User: What surface does the binder cover? The target is a DUF2004 domain-containing protein from unclassified Bacteroidota, possibly one domain of it, and the binder is a 65-residue minibinder.

Target: MEIKVKNGIDNLLFGASRELVEKTLGKFDKEYFDDDGNILYQYNKLKLTLTFYKDEGFKLAYIQCSSNEITLFGEKIIGKDLEGVFKLLEEKEISDFEYEDYDSFETYTNEDNWLVLNIEYGEVNEIEIGVIINDDDEYEWKV

Starting binder: MSLLRFMSERSRQALFSVLKFVEENPDLDNLEEIAVEKLEKKGFSEQAFKQAKKIVLKRIKELQQ

Backbone model:
């Protein structure tokens, strides 16, 4: 199961409908809303959470995953040391992360790629990606 | 705010500064243009600026009904 920065996860691309997601992954384990009215689907076995933006007709716009089977640029990164992950990302021209400390976990965020690494005990334990905004000030939907 | 989860703390603080200005001056003439100019001066990265702009403009629309 491959995270594709700016694009999606495997063949589920940003812009996918909830209907297409359910046809592809099956029924979610949990559905809930955030404080902006977006819909979130949880897939417990896949350790996957998908967010569908309300203001964009509930298009798939955000992906969070903590599965140790996930790959990024063909490499498994969950549980990998942070320095090894940064070296991989630098080789792919992804650098300039902003660090934040939330006491119980830490994040490194590359805003221009909407890529977030969640860190616990010096290791990556979750990856987050989101749809970017193109030069026409519109979300860069891939579907 | 789930839309803010992915912005750095620096970017979120800059955005909140502009949102506060907009919320305190909802009837100001040319509010959208002024708010965008304020965002341009905050030193956002390209994606953070685009996202902040969408958020601020949506907030102005909400305040003006």
């Amino acid at each position: 199961m491959e995270i594709k920065v700016k694009n999606g996860i495997d063949n589920l691309l940003f812009g996918a409908s909830r209907e297409l997601v359910e046809k592809t992954l099956g029924k979610f384990d949990k559905e809930y809303f955030d404080d902006d009215g977006n819909i979130l689907y949880q897939y417990n076995k896949l350790k996957l959470t998908l967010t569908f933006y309300k203001d964009e007709g509930f298009k798939l716009a955000y992906i969070q995953c903590s599965s140790n089977e996930i790959t990024l640029f063909g490499e498994k990164i969950i549980g990998k040391d942070l320095e090894g992950v940064f070296k991989l990302l630098e080789e792919k021209e992804i650098s300039d992360f902003e660090y934040e400390d939330y006491d119980s976990f830490e994040t490194y965020t590359n805003e221009d790629n909407w890529l977030v690494l969640n860190i616990e005990y010096g290791e990556v334990n979750e990856i987050e990606i989101g749809v970017i905004i193109n030069d026409d000030d519109e979300y860069e939907w891939k579907v | 705010m789930s839309l803010l989860r992915f912005m750095s703390e620096r970017s979120r603080q800059a955005l909140f500064s502009v949102l506060k200005f907009v919320e305190e001056n909802p009837d100001l003439d040319n509010l959208e243009e002024i708010a965008v100019e304020k965002l341009e001066k905050k030193g956002f990265s390209e994606q953070a600026f685009k996202q902040a702009k969408k958020i601020v403009l949506k907030r102005i629309k909400e305040l003006q009904q």

Expert: It covers a sheet and neighbouring loops, where the target's Y53, Y62, W114, V116, I133 and Y139 lie among many acidic residues. The binder meets them mainly with its N-terminal loop, the start of helix 1, and helix 3. All structures and binding effects here are computed, not measured.

User: Each step mutates the best design so far, initially the starting binder. Binder S11 in helix 1 and S45 in the loop before helix 3 both hydrogen-bond to target E111. Is a gain, loss or no change predicted from S11A with S45F?

Expert: A loss, with no reliable placement of the binder. Both hydroxyls disappear, which probably deprives E111 of partners. The starting design stays.

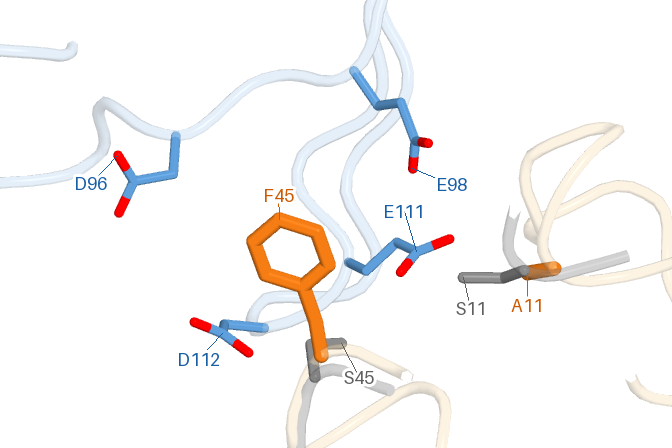
S11A and S45F near target E98, E111 and D112, with old side chains gray, new ones orange and target residues blue. Throughout, dashed lines are the polar contacts of just the one model drawn; the description keeps to bonds found in a majority of the models.

User: Binder E9, in helix 1, bonds through its backbone to target E100, despite their like charges. Would the binder bind better or worse after E9K with S11Y?

Expert: Worse, the prediction says, and the pose is uncertain. Lysine should suit an acidic neighbour, so I suspect tyrosine fits poorly where serine reaches target E111, but the two are not separated.

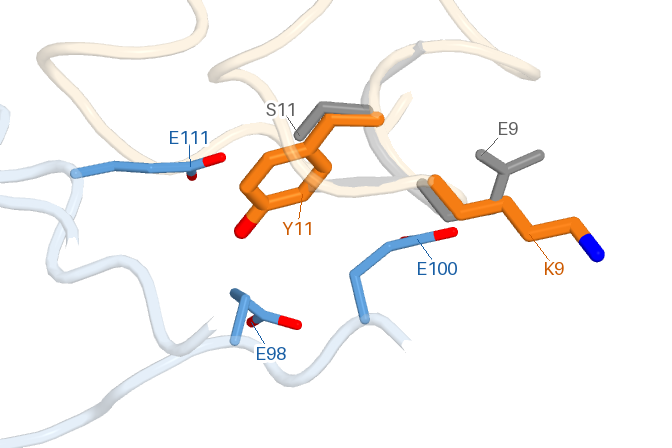
E9K and S11Y near target E98, E100 and E111.

User: Binder M1 rests against target D36, while loop residue P26 has no lasting contact. Which direction does predicted binding move with M1Q and P26I?

Expert: Downward, with no dependable pose. Losing proline might loosen the binder's own loop, but the contacts offer little explanation.

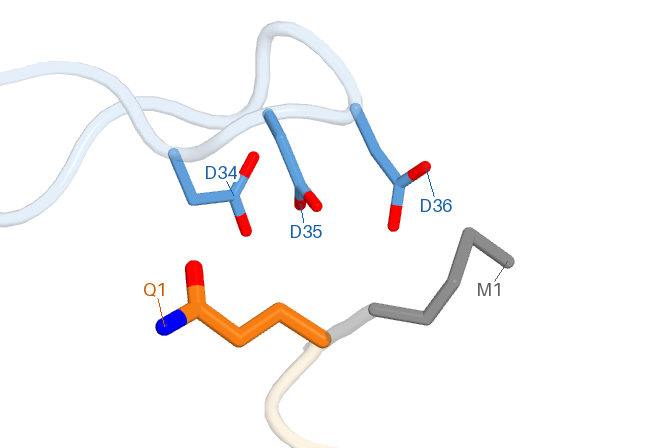
M1Q near target D34, D35 and D36, overlaid on the earlier pose.

User: Binder R5, in the N-terminal loop, forms a salt bridge with target E128. R12, in helix 1, pairs with target E100 and hydrogen-bonds to Y102. Gain, loss or no change from R5Y with R12H?

Expert: No real change is predicted, so neither is kept. Y5 makes a backbone hydrogen bond to target Y62, and H12 has no stable partner. Either those salt bridges add little, or new contacts along helix 3 compensate.

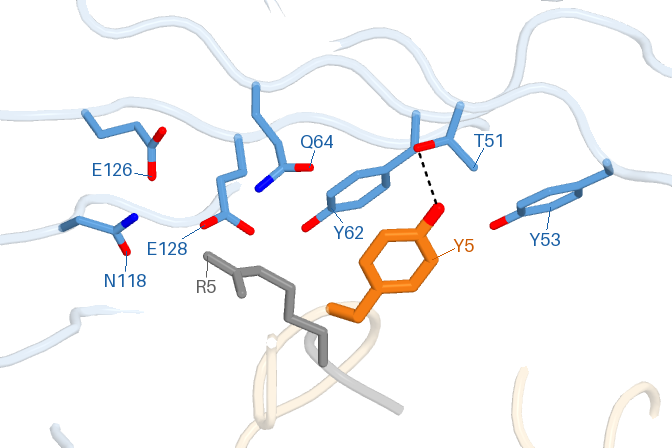
R5Y near target Y62, Q64 and E128.

User: Binder K54, in helix 3, lies against target I133 and Y139. Is binding expected to be better or worse after K54Y with S45D, which replaces a hydrogen-bond donor to target E111?

Expert: Worse, and no clear pose emerges. Aspartate brings negative charge toward E111, so repulsion is a plausible cause.

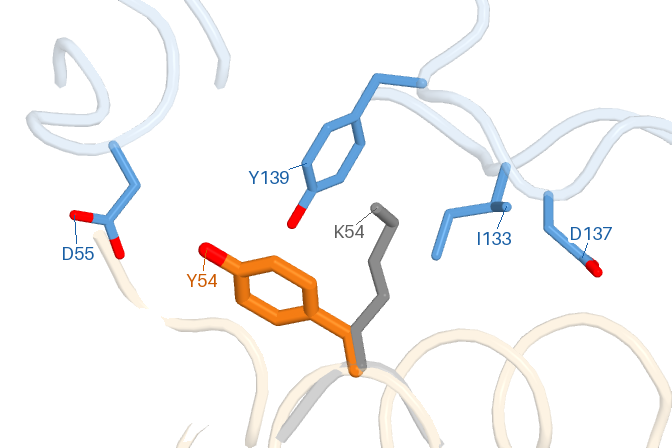
K54Y near target I133, D137 and Y139, overlaid on the earlier pose.

User: Binder R10, in helix 1, forms a salt bridge with target E98. Which way does binding move with R10Q plus M1Q, at the residue touching target D36?

Expert: Downward in the prediction, with the placement unresolved. Glutamine cannot replace arginine's charge, but M1Q is now in two losing pairs and could also be responsible.

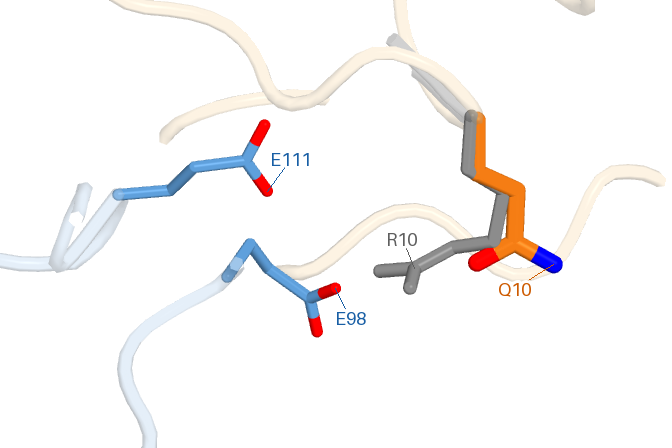
R10Q near target E98 and E111, overlaid on the earlier pose.

User: In helix 3, binder Q51 touches target W114 and I133 and hydrogen-bonds to Y139, while K54 touches I133 and Y139. Gain, loss or no change from Q51Y with K54Y?

Expert: Essentially no predicted change, so neither is adopted. Y51 keeps the packing without the hydrogen bond, and Y54 only grazes the target. Tyrosine seems tolerable here, which points toward S45D as the earlier problem.

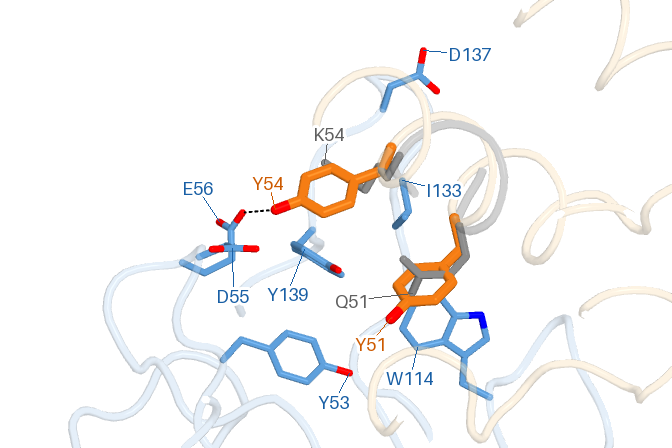
Q51Y and K54Y near target W114, I133 and Y139.

User: Binder S8, just before helix 1, touches target E98 and bonds to E111 through backbone and side chain. Better or worse after S8E with R5A, which removes the bridge to target E128?

Expert: Worse, by prediction, with no trustworthy pose. R5 has already been replaced without an overall cost, so the likelier culprit is a glutamate placed between two target glutamates.

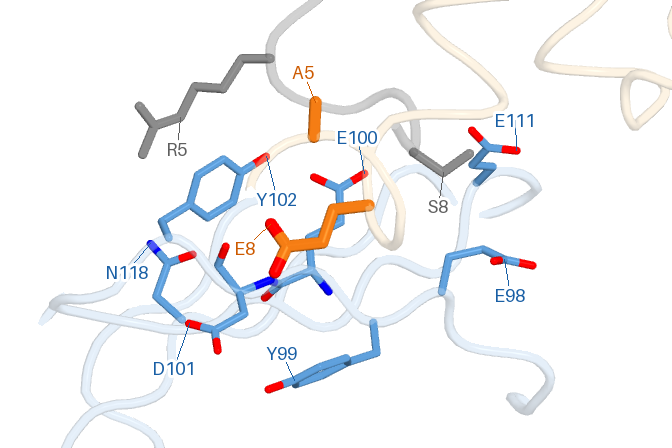
S8E and R5A near target E98, E100, E111 and N118, overlaid on the earlier pose.

User: Binder L3, in the N-terminal loop, leans on target Y53, and K54 on I133 and Y139. Which direction does binding move with L3E and K54H?

Expert: Sharply upward in the prediction, making this the best design so far. H54 retains both contacts, and its compact ring may suit that nonpolar patch. E3 sits near target D36, nominally a repulsion, while binder S2, R5 and F6 find additional contacts. The loop may settle better, but neither mutation can be credited alone.

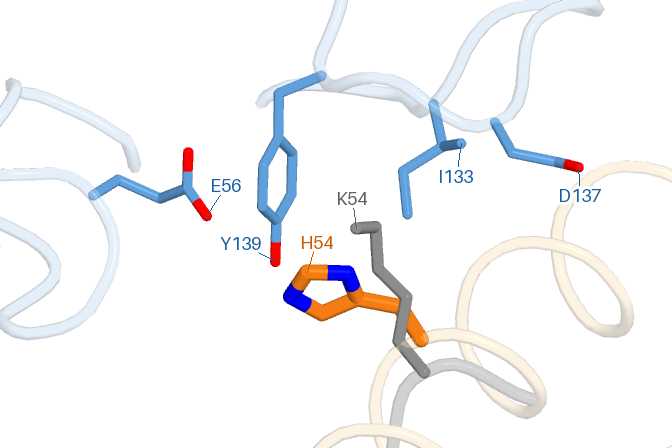
K54H near target E56, I133, D137 and Y139.

User: From that design, binder E9 still has its backbone bond to target E100, and E40 in helix 2 has no persistent contact. Gain, loss or no change from E9G with E40K?

Expert: A predicted loss. G9 keeps the bond and K40 stays off the target. Binder R10 gains a salt bridge to target E98, while K53 loses one to D137. Glycine may destabilize the start of helix 1.

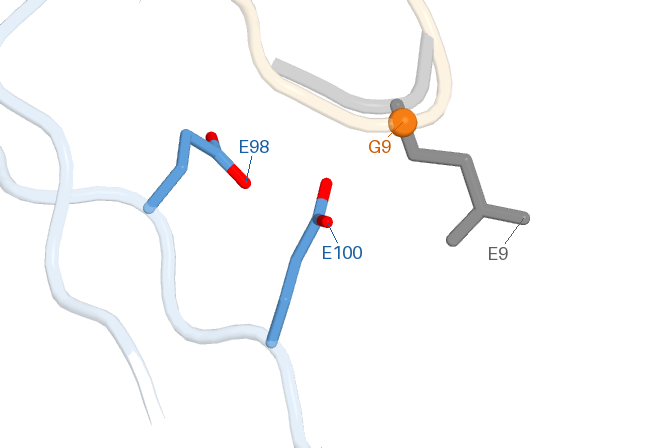
E9G near target E98 and E100.

User: Binder F6, in the N-terminal loop, nestles against target Y62, W114 through V116, and E128 through G130. Better or worse after F6G with E9G, at the residue beside target E100?

Expert: Far worse, as modelled, and the binder adopts a different pose. G6 has no lasting contact, and G9 merely brushes target Y62 and W114. Two nearby glycines may leave this segment too flexible.

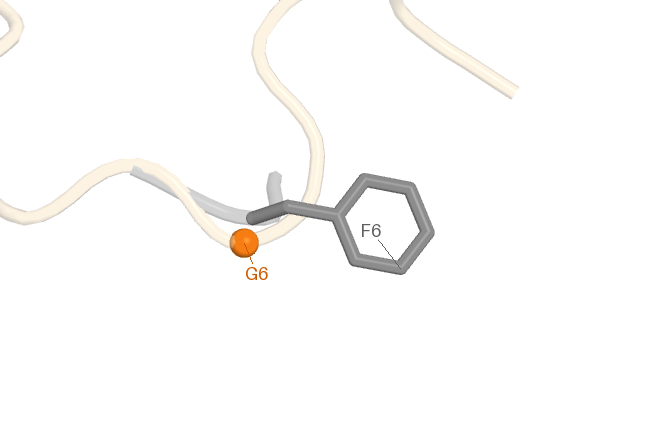
F6G with the old binder overlaid on the new pose, and no target residue close enough to draw.

User: Which direction does binding move when F6G comes with R12H instead, replacing the arginine that bridges to target E100?

Expert: Strongly upward, the prediction says, giving a new best design so far. G6 makes a backbone hydrogen bond to target Y62, H12 has no regular partner, and binder S2 gains bonds to target D34 and D36. Glycine may let the loop lie closer to the sheet. The large ring is evidently dispensable here, so the previous loss probably involves E9G or its combination with F6G.

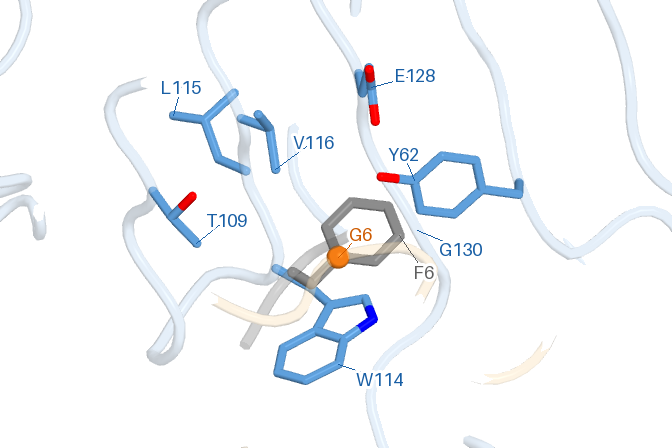
F6G near target Y62, W114, V116 and E128.

User: On that background, binder R10 bridges to target E98, and K58 in helix 3 to D55. Gain, loss or no change from R10P with K58M?

Expert: A large predicted loss. Both new residues touch the same partners, but without salt bridges, and binder S8 loses a hydrogen bond to E98. Contact probably cannot substitute for charge here, and proline may also strain the helix.

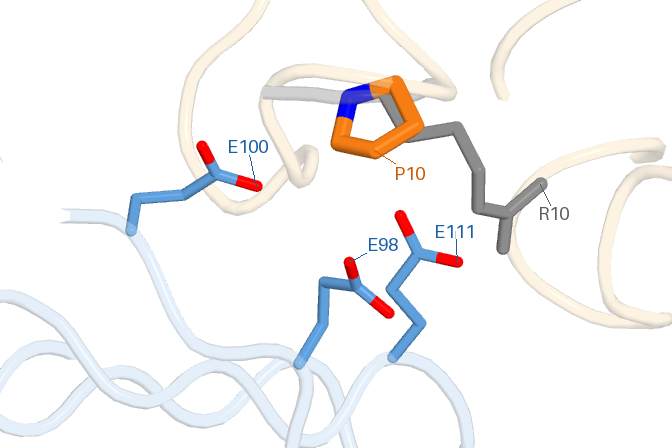
R10P near target E98, E100 and E111.

User: Binder M7, in the N-terminal loop, sits against target W114, and H12 has no consistent contact. Better or worse after M7F with H12K?

Expert: Better in the prediction, so both join the best design so far. F7 also lies against W114, where two aromatic rings may fit well. K12 has no fixed partner, though its charge could help near an acidic surface. Their contributions are not separated.

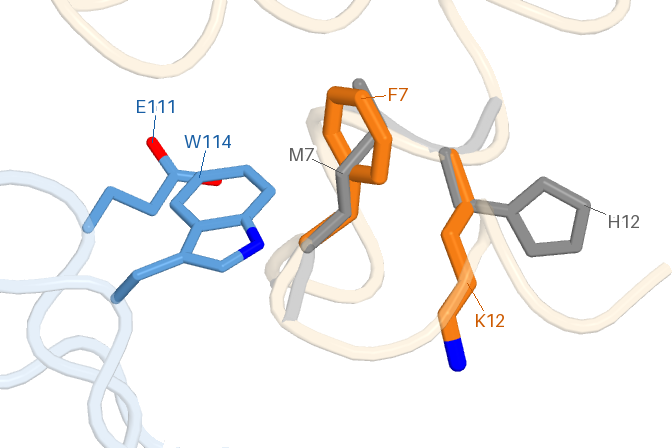
M7F and H12K with target E111 and W114.

User: Binder E3 now hydrogen-bonds to target N38 and touches Y53, close to three aspartates. K50, in helix 3, lies along target I133 and N134 and bridges to D135. Which direction does binding move with E3W and K50Y?

Expert: Steeply downward by prediction, with no credible pose. The rings remove both a carboxylate's hydrogen bond and a salt bridge, and may be too bulky.

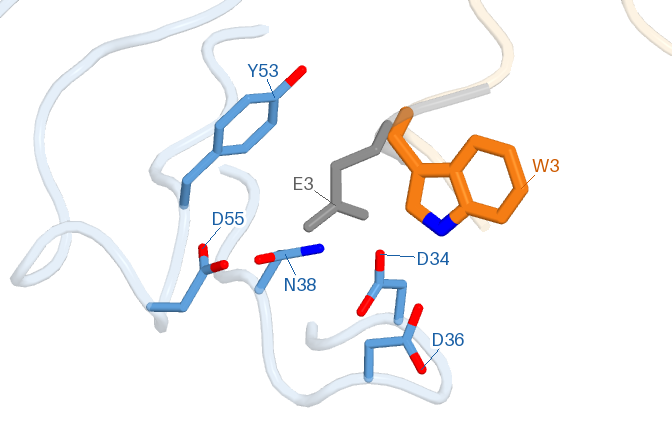
E3W near target D36, N38 and Y53, overlaid on the earlier pose.

User: Binder E9 now touches target E100 and hydrogen-bonds to Y102. A48, in helix 3, fits against target E111 and W114. Gain, loss or no change from E9F with A48Q?

Expert: A large loss is predicted. F9 lies against Y102 with a backbone bond, and Q48 adds a hydrogen bond to E111, but binder S2 loses its bonds to target D34. The larger side chains may shift the binder enough to disturb that distant contact.

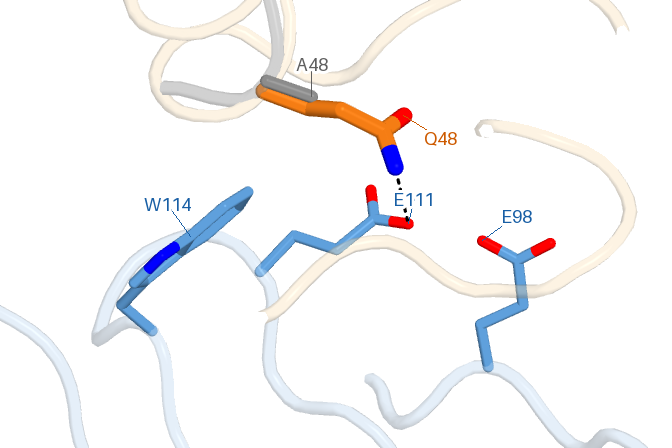
A48Q near target E98, E111 and W114.

User: Binder S8 bonds to target E98 and E111. Q47, in helix 3, touches target E111, D112, W114 and I132 and bonds to the I133 backbone. Better or worse after S8V with Q47Y?

Expert: Much worse in the prediction, which finds no convincing pose. Valine cannot make serine's side-chain bonds, and tyrosine probably fits poorly into glutamine's closely surrounded site.

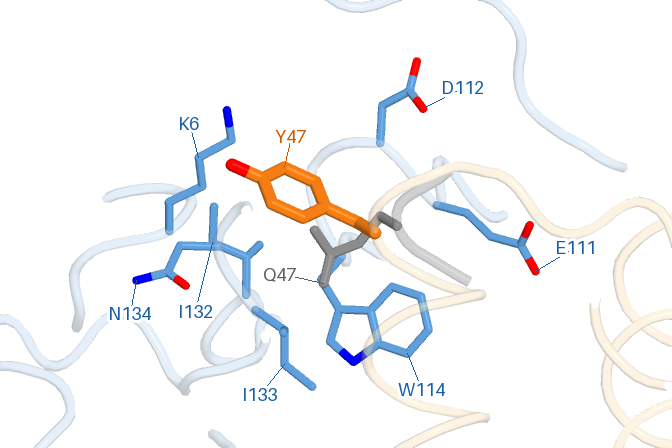
Q47Y near target D112, W114, I132 and I133, overlaid on the earlier pose.

User: Binder G6 bonds through its backbone to target Y62, and S45 bonds to E111. Which direction does binding move with G6S and S45N?

Expert: Downward, as computed. S6 bonds to Y62 and touches W114, while N45 switches to target D112. Binder R5 loses bonds to target Q64 and W114, suggesting that even a small added side chain can displace this loop.

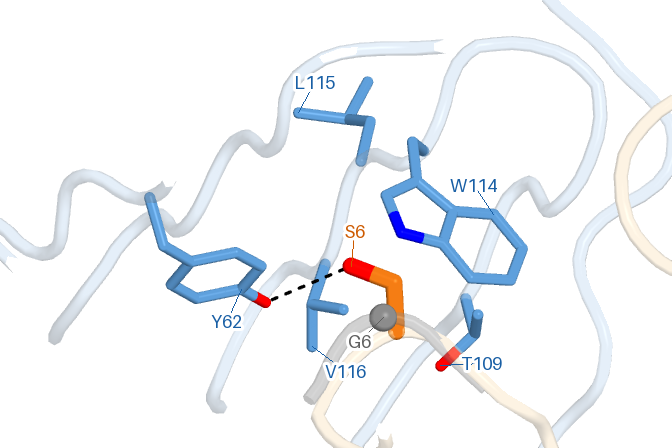
G6S near target Y62, W114 and V116.

User: Binder E3 bonds to target N38, and K50 bridges to D135. Gain, loss or no change from E3L with K50W?

Expert: A large predicted loss, without a reliable pose. Leucine is compatible with the starting pose, which casts suspicion on a second aromatic replacement for K50, although the altered loop may now depend on E3.

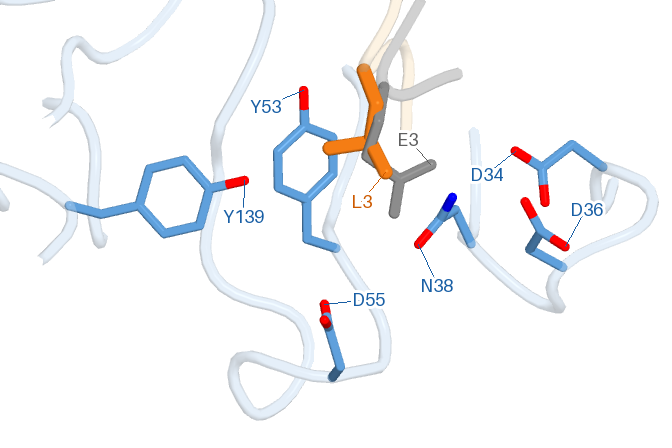
E3L near target D36, N38 and Y53, overlaid on the earlier pose.

User: Which design is best overall?

Expert: The one carrying L3E, F6G, M7F, R12K and K54H. It is predicted to bind far better than the start, with a confidently modelled interface.

Final binder: MSELRGFSERSKQALFSVLKFVEENPDLDNLEEIAVEKLEKKGFSEQAFKQAKHIVLKRIKELQQ

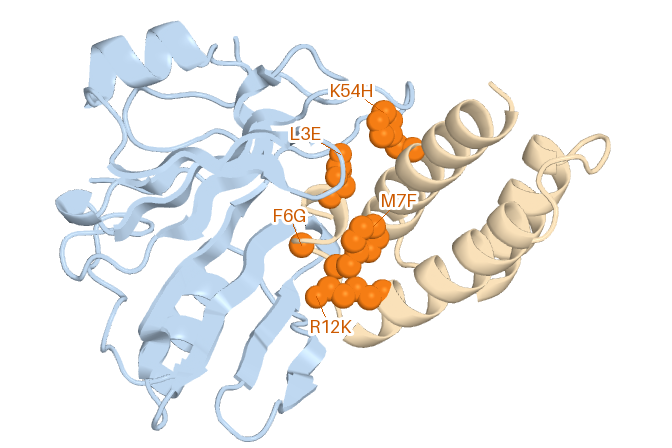
The final complex, with the target pale blue, the binder pale orange and changed side chains as orange spheres.

User: What does this target want from a binder?

Expert: The predictions favor small hydroxyl side chains at binder positions 8, 11 and 45, around target E111, and positive charges at 10, 50 and 58, facing target E98, D135 and D55. Around target W114, I133 and Y139, they favor close packing from F7, Q47, a small A48, Q51 and H54. In the N-terminal loop, S2 and E3 supply hydrogen bonds to target D34 and N38, R5 reaches Q64 and E128, and glycine at 6 appears useful when E9 is retained.

They disfavor acids at binder positions 8 and 45, glycine at 9, bulkier residues at 47 and 48, and aromatics at 50. Because the mutations come in pairs, each single-position preference remains an inference.